Designing an antibody against an Hpt domain

The target is an Hpt domain-containing protein from Sphingobacteriaceae, possibly shown here as just one domain. The site is almost entirely helical and mixes hydrophobic, polar and charged side chains.

Target sequence: MSDDNNAPKIDIDLSYLSDVANGSTEFIIDMIDIFIDQTPLYVKQLGLAIQEKNWKTVADISHKIKPTLAFMGVIKARDDMEEIESNARSLENLDEIQSKFNDLEIICNHLFVRLQQLKKELQTKL

Starting antibody Fv: VH: QVQLQQSGAELVKPGASVKLSCKASGYRFTLYEMNWVRQRPEQGLEWIGWILPLNGDTQYNEKFKGKATLTTDTSSSTAYMQLSRLTSEDSAVYFCARSLNESEFDYWGQGTLVTVSA VL: DIVMTQSPATLSVTPGDRVSLSCRASQSIYEFLHWYQQKSHESPRLLIKYASKLVSGIPSRFSGSGSGSDFTLSINSVEPEDVGVYYCQNTYDYPYTFGAGTKLELK

The predicted pose of the binder on its target:
């Protein structure tokens, strides 16, 4: 059954990021910088691999992006990447991969805006 | 600042084992892979494998399975590589290098020379 | 294994020259290609990540281009301190292979 409201819910759990940082503002800034540095490339390459139906590359890129999504507290996106990786490696449920990727793109676009704002706020506290 | 400080040079006999260390500082040791790279005289760089200290996961170049064993001690932020059954082909400089999400090696140790000599 | 082929093996230059170093992968590695410089008796130093992204602190005379299987490292005005060996590296798939290197030396 398709969901007429298929836009993902964006929830950046700042308490989770703060807990992982163990009170380190510099660690939070480092994690934001890593996300901004790596994620756009991985998302672009994942999209291309899906279009090419290169399921090995789909699995490999989904694997690489998971830790960064986990650190940002975006658990749905991390779980979606785990599912994409598993499905691509087993060649099962391949038709679900495009929908999960579309969700990732939306999540990442919102994350970039929010994380840039958060980074600026944190830098004033250094 | 990120630093990877490797153990000193080793002179060993064929058939022996050696355990090299790489002490990390200036970053969260458990979150980054530690890679090991071999450089034999007049030759290029060979990736040996990585270990993720967070959970002990490893990946090895098939060429080095059975030769190299990677471990860590998170309490001392130290990665180790044991090389077993050494031969003259194992004489080389061995580097440790940090990566994140299995990508570029952004910081390297100074290298440890291992010389295998009868 | 993905084979990384670098050319030329040795490049003799005069300071101020513009040079290009080639790296070819035996299959597509997309943009998962990194460049390192190794000076004599030193460890490698990361110069370029993801084919074209200049690493912070690296002089802007260095640049990288390419994607897929053909990659180029360019130095737009060589300086004497650039002497060393340049390696490309695949991180697309295991094993993470390096090229054999291009030695840059002064005439």
């Amino acid at each position: 059954m398709s969901d007429d409201n298929n836009a993902p819910k964006i929830d950046i759990d700042l308490s989770y990021l703060s807990d992982v940082a163990n009170g380190s503002t510099e660690f939070i800034i480092d994690m934001i910088d890593i996300f901004i540095d790596q994620t756009p490339l991985y998302v672009k390459q994942l999209g291309l691999a899906i279009q090419e139906k290169n399921w090995k590359t789909v699995a490999d890129i989904s694997h690489k992006i998971k830790p960064t999504l986990a650190f940002m507290g975006v658990i749905k996106a991390r779980d979606d990447m785990e599912e994409i990786e598993s499905n691509a490696r087993s060649l099962e449920n391949l038709d679900e991969i495009q929908s999960k990727f579309n969700d990732l793109e939306i999540i990442c676009n919102h994350l970039f805006v929010r994380l840039q704002q958060l980074k600026k706020e944190l830098q004033t506290k250094l | 600042q990120v630093q990877l400080q490797q153990s000193g040079a080793e002179l060993v006999k064929p058939g022996a084992s050696v355990k090299l260390s790489c002490k990390a500082s200036g970053y969260r040791f458990t979150l980054y892979e530690m890679n090991w790279v071999r450089q034999r005289p007049e030759q290029g760089l060979e990736w040996i494998g990585w270990i993720l200290p967070l959970n002990g996961d490893t990946q090895y170049n098939e060429k080095f399975k059975g030769k190299a064993t990677l471990t860590t001690d998170t309490s001392s932020s130290t990665a180790y590589m044991q090389l077993s059954r050494l031969t003259s082909e194992d004489s080389a400089v061995y580097f440790c290098a940090r990566s994140l999400n299995e990508s570029e090696f952004d910081y390297w140790g100074q290298g440890t020379l291992v010389t295998v000599s009868a | 294994d993905i084979v990384m082929t670098q050319s030329p093996a040795t490049l003799s230059v005069t300071p101020g020259d513009r040079v290009s170093l080639s790296c070819r992968a035996s299959q597509s590695i997309y943009e998962f290609l990194h460049w390192y410089q190794q000076k004599s008796h030193e460890s490698p130093r990361l110069l370029i990540k993801y084919a074209s992204k200049l690493v912070s602190g690296i002089p802007s005379r260095f640049s990288g281009s390419g994607s897929g299987s053909d990659f180029t490292l360019s130095i737009n005005s060589v300086e004497p301190e650039d002497v060393g060996v340049y390696y490309c590296q695949n991180t697309y798939d295991y094993p993470y292979t390096f090229g054999a290197g291009t030695k840059l030396e002064l005439k």

Numbering is sequential along each chain. Binder residues are marked heavy or light, and all others are the target's. Every structure and binding effect here is computed, not measured. Each trial alters the parent, the best design so far.

Q: What follows from heavy S to Y at position 103 with light Y to Q at position 30?

A: The variant ranks far worse. In the parent, heavy S103 grazes Y42, while light Y30 lies against Q45 and T57 and hydrogen-bonds to E52 and N54. No reliable pose emerges, so added bulk and a lost ring are both only suspects.

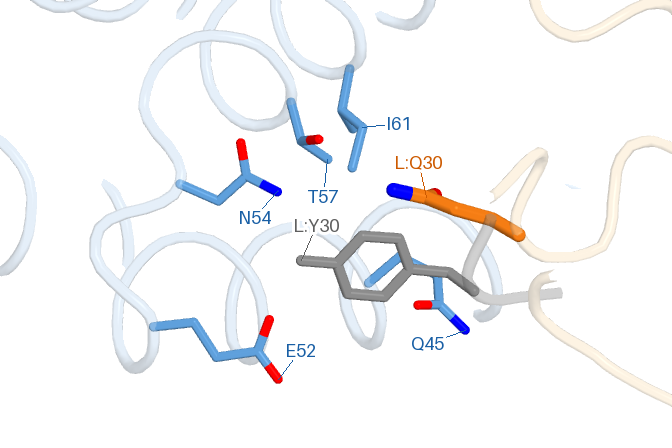
Light Y30Q near target Q45, E52, N54 and T57, with the old side chain gray, the new orange and target residues blue. Each close-up shows one of several predicted models, with close polar atoms joined by dashes; the text counts only contacts that most of the models share.

Q: What about light E to N at position 31 and light F to L at position 32?

A: These are predicted to be harmless but no help, so the parent stays. Both CDR-L1 positions largely withdraw, giving up contacts with L41, Y42, Q45 and I61. The binder shifts and heavy Y32 reaches F27 and D30, perhaps compensating.

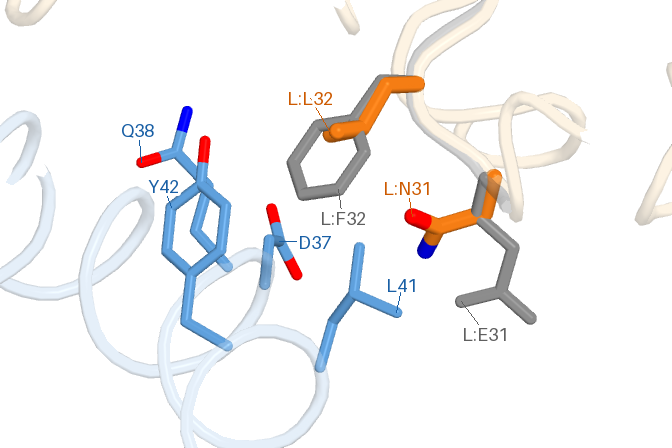
Light E31N and F32L near target Q38, L41 and Y42, with the old binder overlaid on the new pose.

Q: How does heavy N to W at position 101 fare with light Y to S at position 50?

A: A much weaker binder is expected. Heavy N101 in CDR-H3 hydrogen-bonds to Q38 and T68, and light Y50 in CDR-L2 covers L41 and Y42. The variant cannot be placed confidently. Tryptophan may be too large, or serine too small.

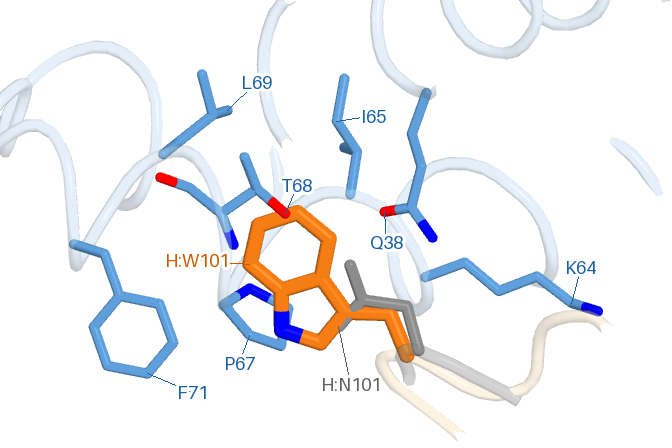
Heavy N101W near target Q38, P67 and T68, overlaid on the parent's pose.

Q: And heavy L to E at position 100 with heavy N to H at position 101?

A: This ranks far worse, with no dependable pose. Heavy L100 rests on I34, where a charge would plausibly be unwelcome, and histidine may not reproduce heavy N101's hydrogen bonds.

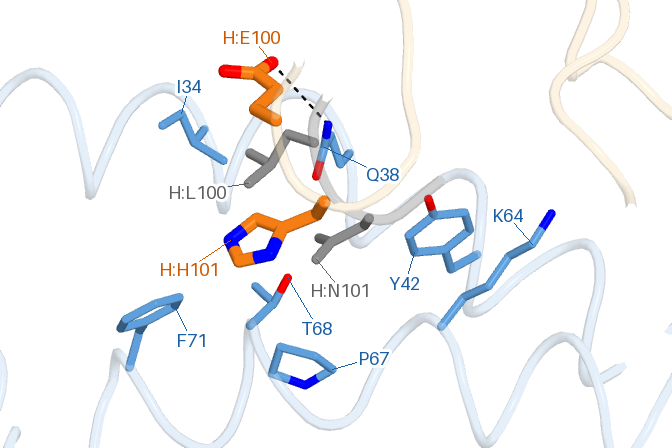
Heavy L100E and N101H near target I34, Q38 and T68.

Q: What comes of heavy R to E at position 28 and light I to V at position 29?

A: The design ranks better and becomes the parent. Heavy R28 in CDR-H1 contacts A21 and F27, whereas glutamate only brushes S24. Light position 29 makes no lasting contact either way. The pose moves, bringing heavy Y32 to F27 and D30 and heavy L100 onto F27. That reseating may explain the gain, though neither change is tested alone.

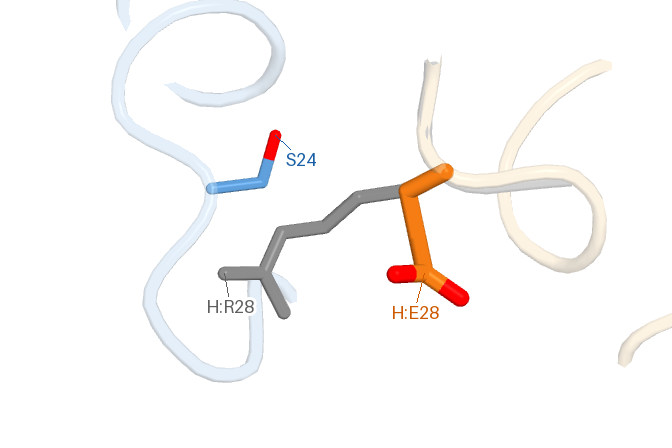
Heavy R28E near target S24, with the old binder overlaid on the new pose.

Q: How do heavy Y to I at position 32 and light Y to R at position 92 compare?

A: They rank about level with the parent, which is kept. Heavy I32 loses the tyrosine's contacts with F27 and D30. In a shifted pose, light R92 in CDR-L3 leaves K64, hydrogen-bonds to T57 and forms a salt bridge with D60, but sits near positive K56. Gains and losses may cancel.

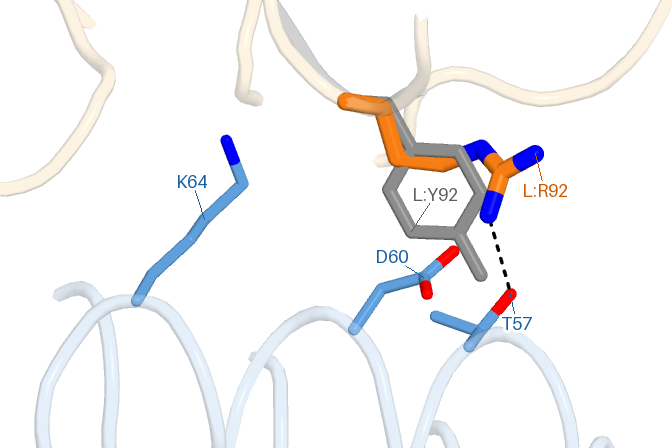
Light Y92R near target T57, D60 and K64, with the old binder overlaid on the new pose.

Q: What happens with heavy L to Y at position 100 and light K to T at position 49?

A: They are predicted to diminish binding greatly. Heavy L100 nestles among F27, D30, M31 and I34. Tyrosine keeps only I34 of these, adding a backbone hydrogen bond to Q38 as the pose moves. Light T49, in the framework, loses the lysine's salt bridge to D37. Either loss could matter.

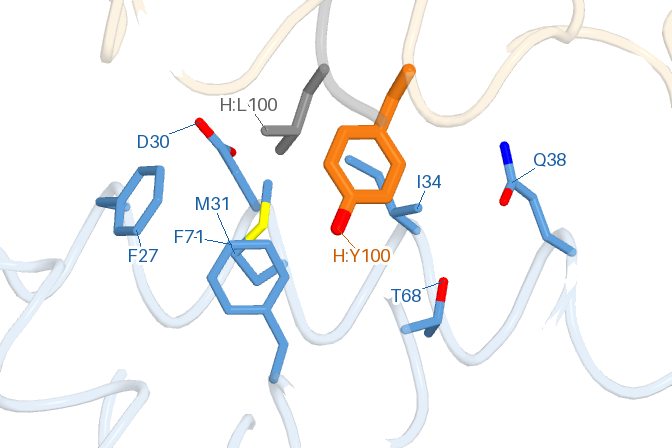
Heavy L100Y near target F27, M31, I34 and Q38.

Q: What about heavy N to Q at position 101 and light S to N at position 52?

A: A much stronger binder is expected, and it becomes the parent. Heavy N101 touches I34 and hydrogen-bonds to Q38 and T68. The longer glutamine packs against M31, I34 and F71, its backbone bonding to Q38. Light D93 also gains a salt bridge with K64. Light position 52 has no steady contact before or after, so glutamine's hydrophobic reach is the likelier, though unproven, cause.

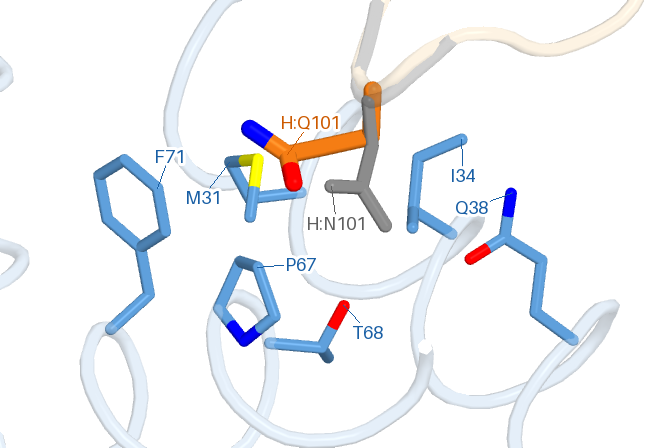
Heavy N101Q near target M31, I34, Q38 and F71.

Q: How does heavy L to W at position 31 fare with heavy Y to R at position 32?

A: It ranks worse. Heavy W31 keeps F27, trades A21 for E26 and hydrogen-bonds to D30. Heavy R32 forms a salt bridge with D30 but loses the tyrosine's packing. Meanwhile heavy R98 loses its own bridge to D30, so the new arginine may merely displace it.

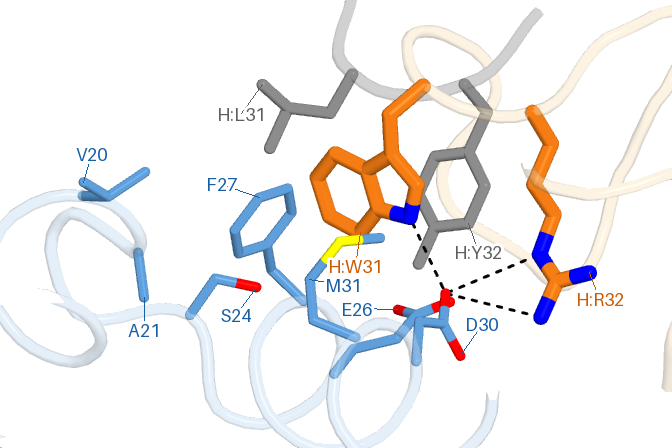
Heavy L31W and Y32R near target E26, F27 and D30.

Q: And heavy L to R at position 31 with heavy Y to H at position 32?

A: These are predicted to be very harmful. Heavy R31 keeps F27 and moves from A21 to V20. Heavy H32 keeps F27 but drops D30. The salt bridges from heavy R98 to D30 and light D93 to K64 vanish, plausibly outweighing the new contacts.

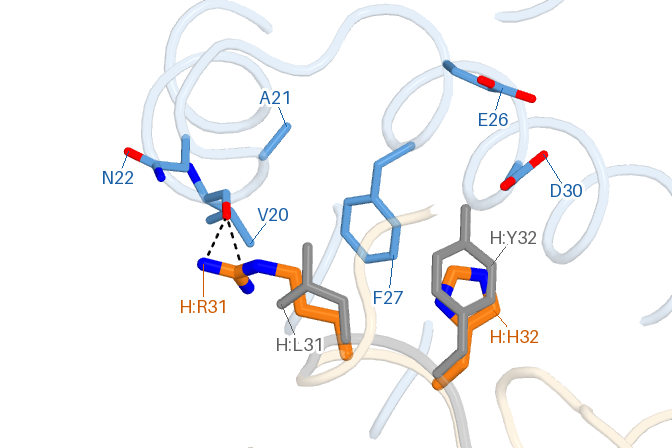
Heavy L31R and Y32H near target V20, F27 and D30.

Q: What follows from light Y to V at position 30 and light Y to R at position 50?

A: The variant ranks far worse. Light V30 still meets Q45. Light R50 pairs with D37 but abandons the tyrosine's packing on Q38 and L41 and its hydrogen bond to Q38. Light K49 loses D37, suggesting that one salt bridge simply replaces another.

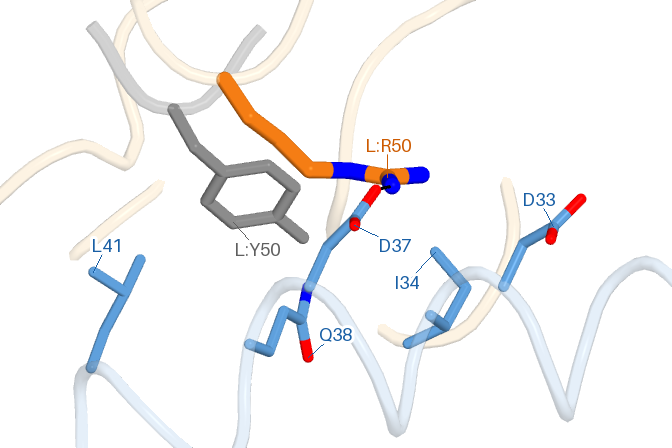
Light Y50R near target D37, Q38 and L41.

Q: What comes of heavy Q to E at position 101 and light F to N at position 32?

A: A weaker binder is expected. Heavy E101 retains M31, I34 and Q38 but loses F71, and puts a charge beside hydrophobic residues. Light N32 exchanges ring packing on L41 and Y42 for a hydrogen bond to Y42. Both plausibly cost nonpolar contact.

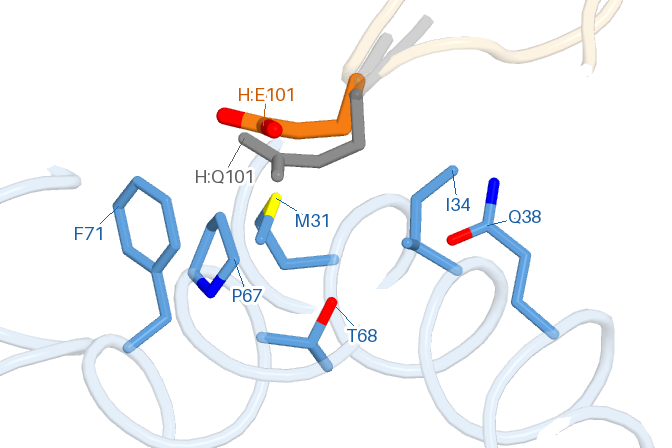
Heavy Q101E near target M31, I34 and F71.

Q: How does heavy L to Y at position 100 fare with light Y to Q at position 92?

A: The pair is predicted to diminish binding sharply. The pose shifts, and heavy Y100 again keeps I34 but leaves F27, D30 and M31, despite hydrogen bonds to Q38 and T68. Light Q92 swaps K64 for T57. The recurrence with a different partner suggests that tyrosine fits the leucine's niche poorly.

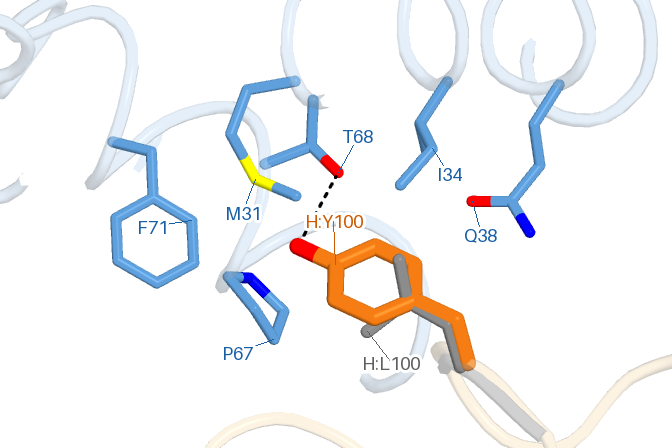
Heavy L100Y near target I34, Q38 and T68, with the old binder overlaid on the new pose.

Q: What about heavy R to N at position 98 and light Y to F at position 30?

A: This ranks far worse and yields no trustworthy pose. Neutral asparagine cannot replace heavy R98's salt bridge to D30 from CDR-H3. That seems the bigger disruption, since light F30 retains the ring that meets Q45 in the parent.

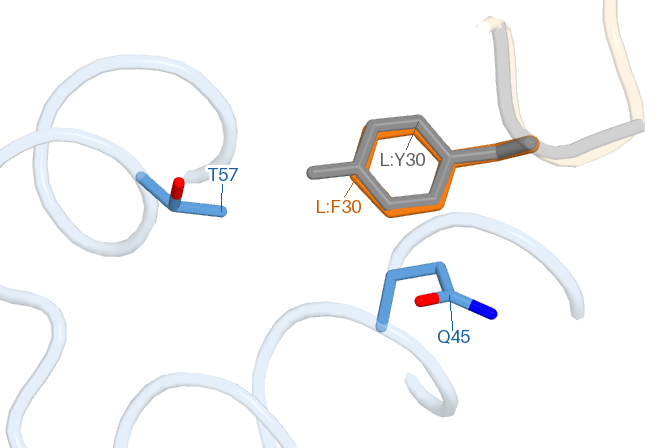
Light Y30F near target Q45 and T57, overlaid on the parent's pose.

Q: And light Y to G at position 30 with light K to I at position 53?

A: A far weaker binder is expected. Light G30, lacking a side chain, scarcely reaches Q45. Light I53 touches D37 but cannot form the lysine's salt bridge. Either loss may contribute.

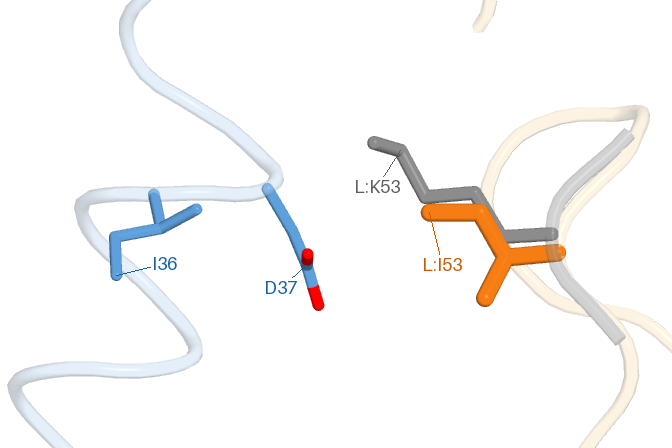
Light K53I near target I36 and D37.

The best design carries heavy R28E and N101Q with light I29V and S52N. It ranks far better than the start, and its predicted interface is confident.

Final sequence: VH: QVQLQQSGAELVKPGASVKLSCKASGYEFTLYEMNWVRQRPEQGLEWIGWILPLNGDTQYNEKFKGKATLTTDTSSSTAYMQLSRLTSEDSAVYFCARSLQESEFDYWGQGTLVTVSA VL: DIVMTQSPATLSVTPGDRVSLSCRASQSVYEFLHWYQQKSHESPRLLIKYANKLVSGIPSRFSGSGSGSDFTLSINSVEPEDVGVYYCQNTYDYPYTFGAGTKLELK

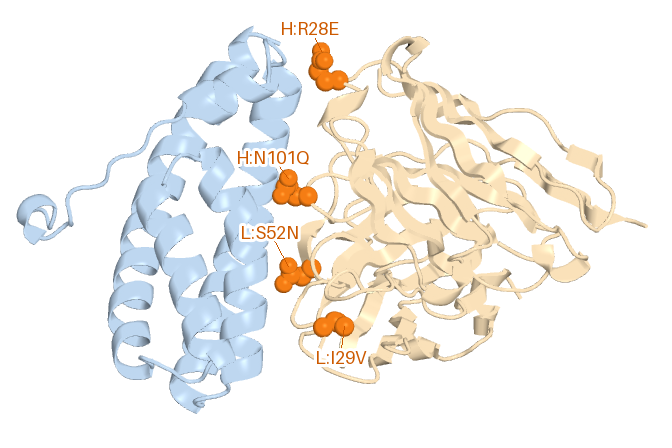
The final complex, target pale blue and binder pale orange, with changed side chains as orange spheres.

Because changes come in pairs, individual preferences remain inferences. The predictions favor heavy L100 and an uncharged heavy Q101 against the hydrophobic patch of F27, M31, I34 and F71. Around it, they favor positive heavy R98 at D30, positive light K49 and K53 at D37, and negative light D93 at K64. They also favor aromatic light Y50 against Q38 and L41, and light Y30 at Q45. Light positions 31, 32 and 92 and heavy position 32 tolerate some replacements.

The predictions argue against rings or negative charge at heavy positions 100 and 101, against removing the salt bridges, and against adding arginines that compete for an already paired aspartate.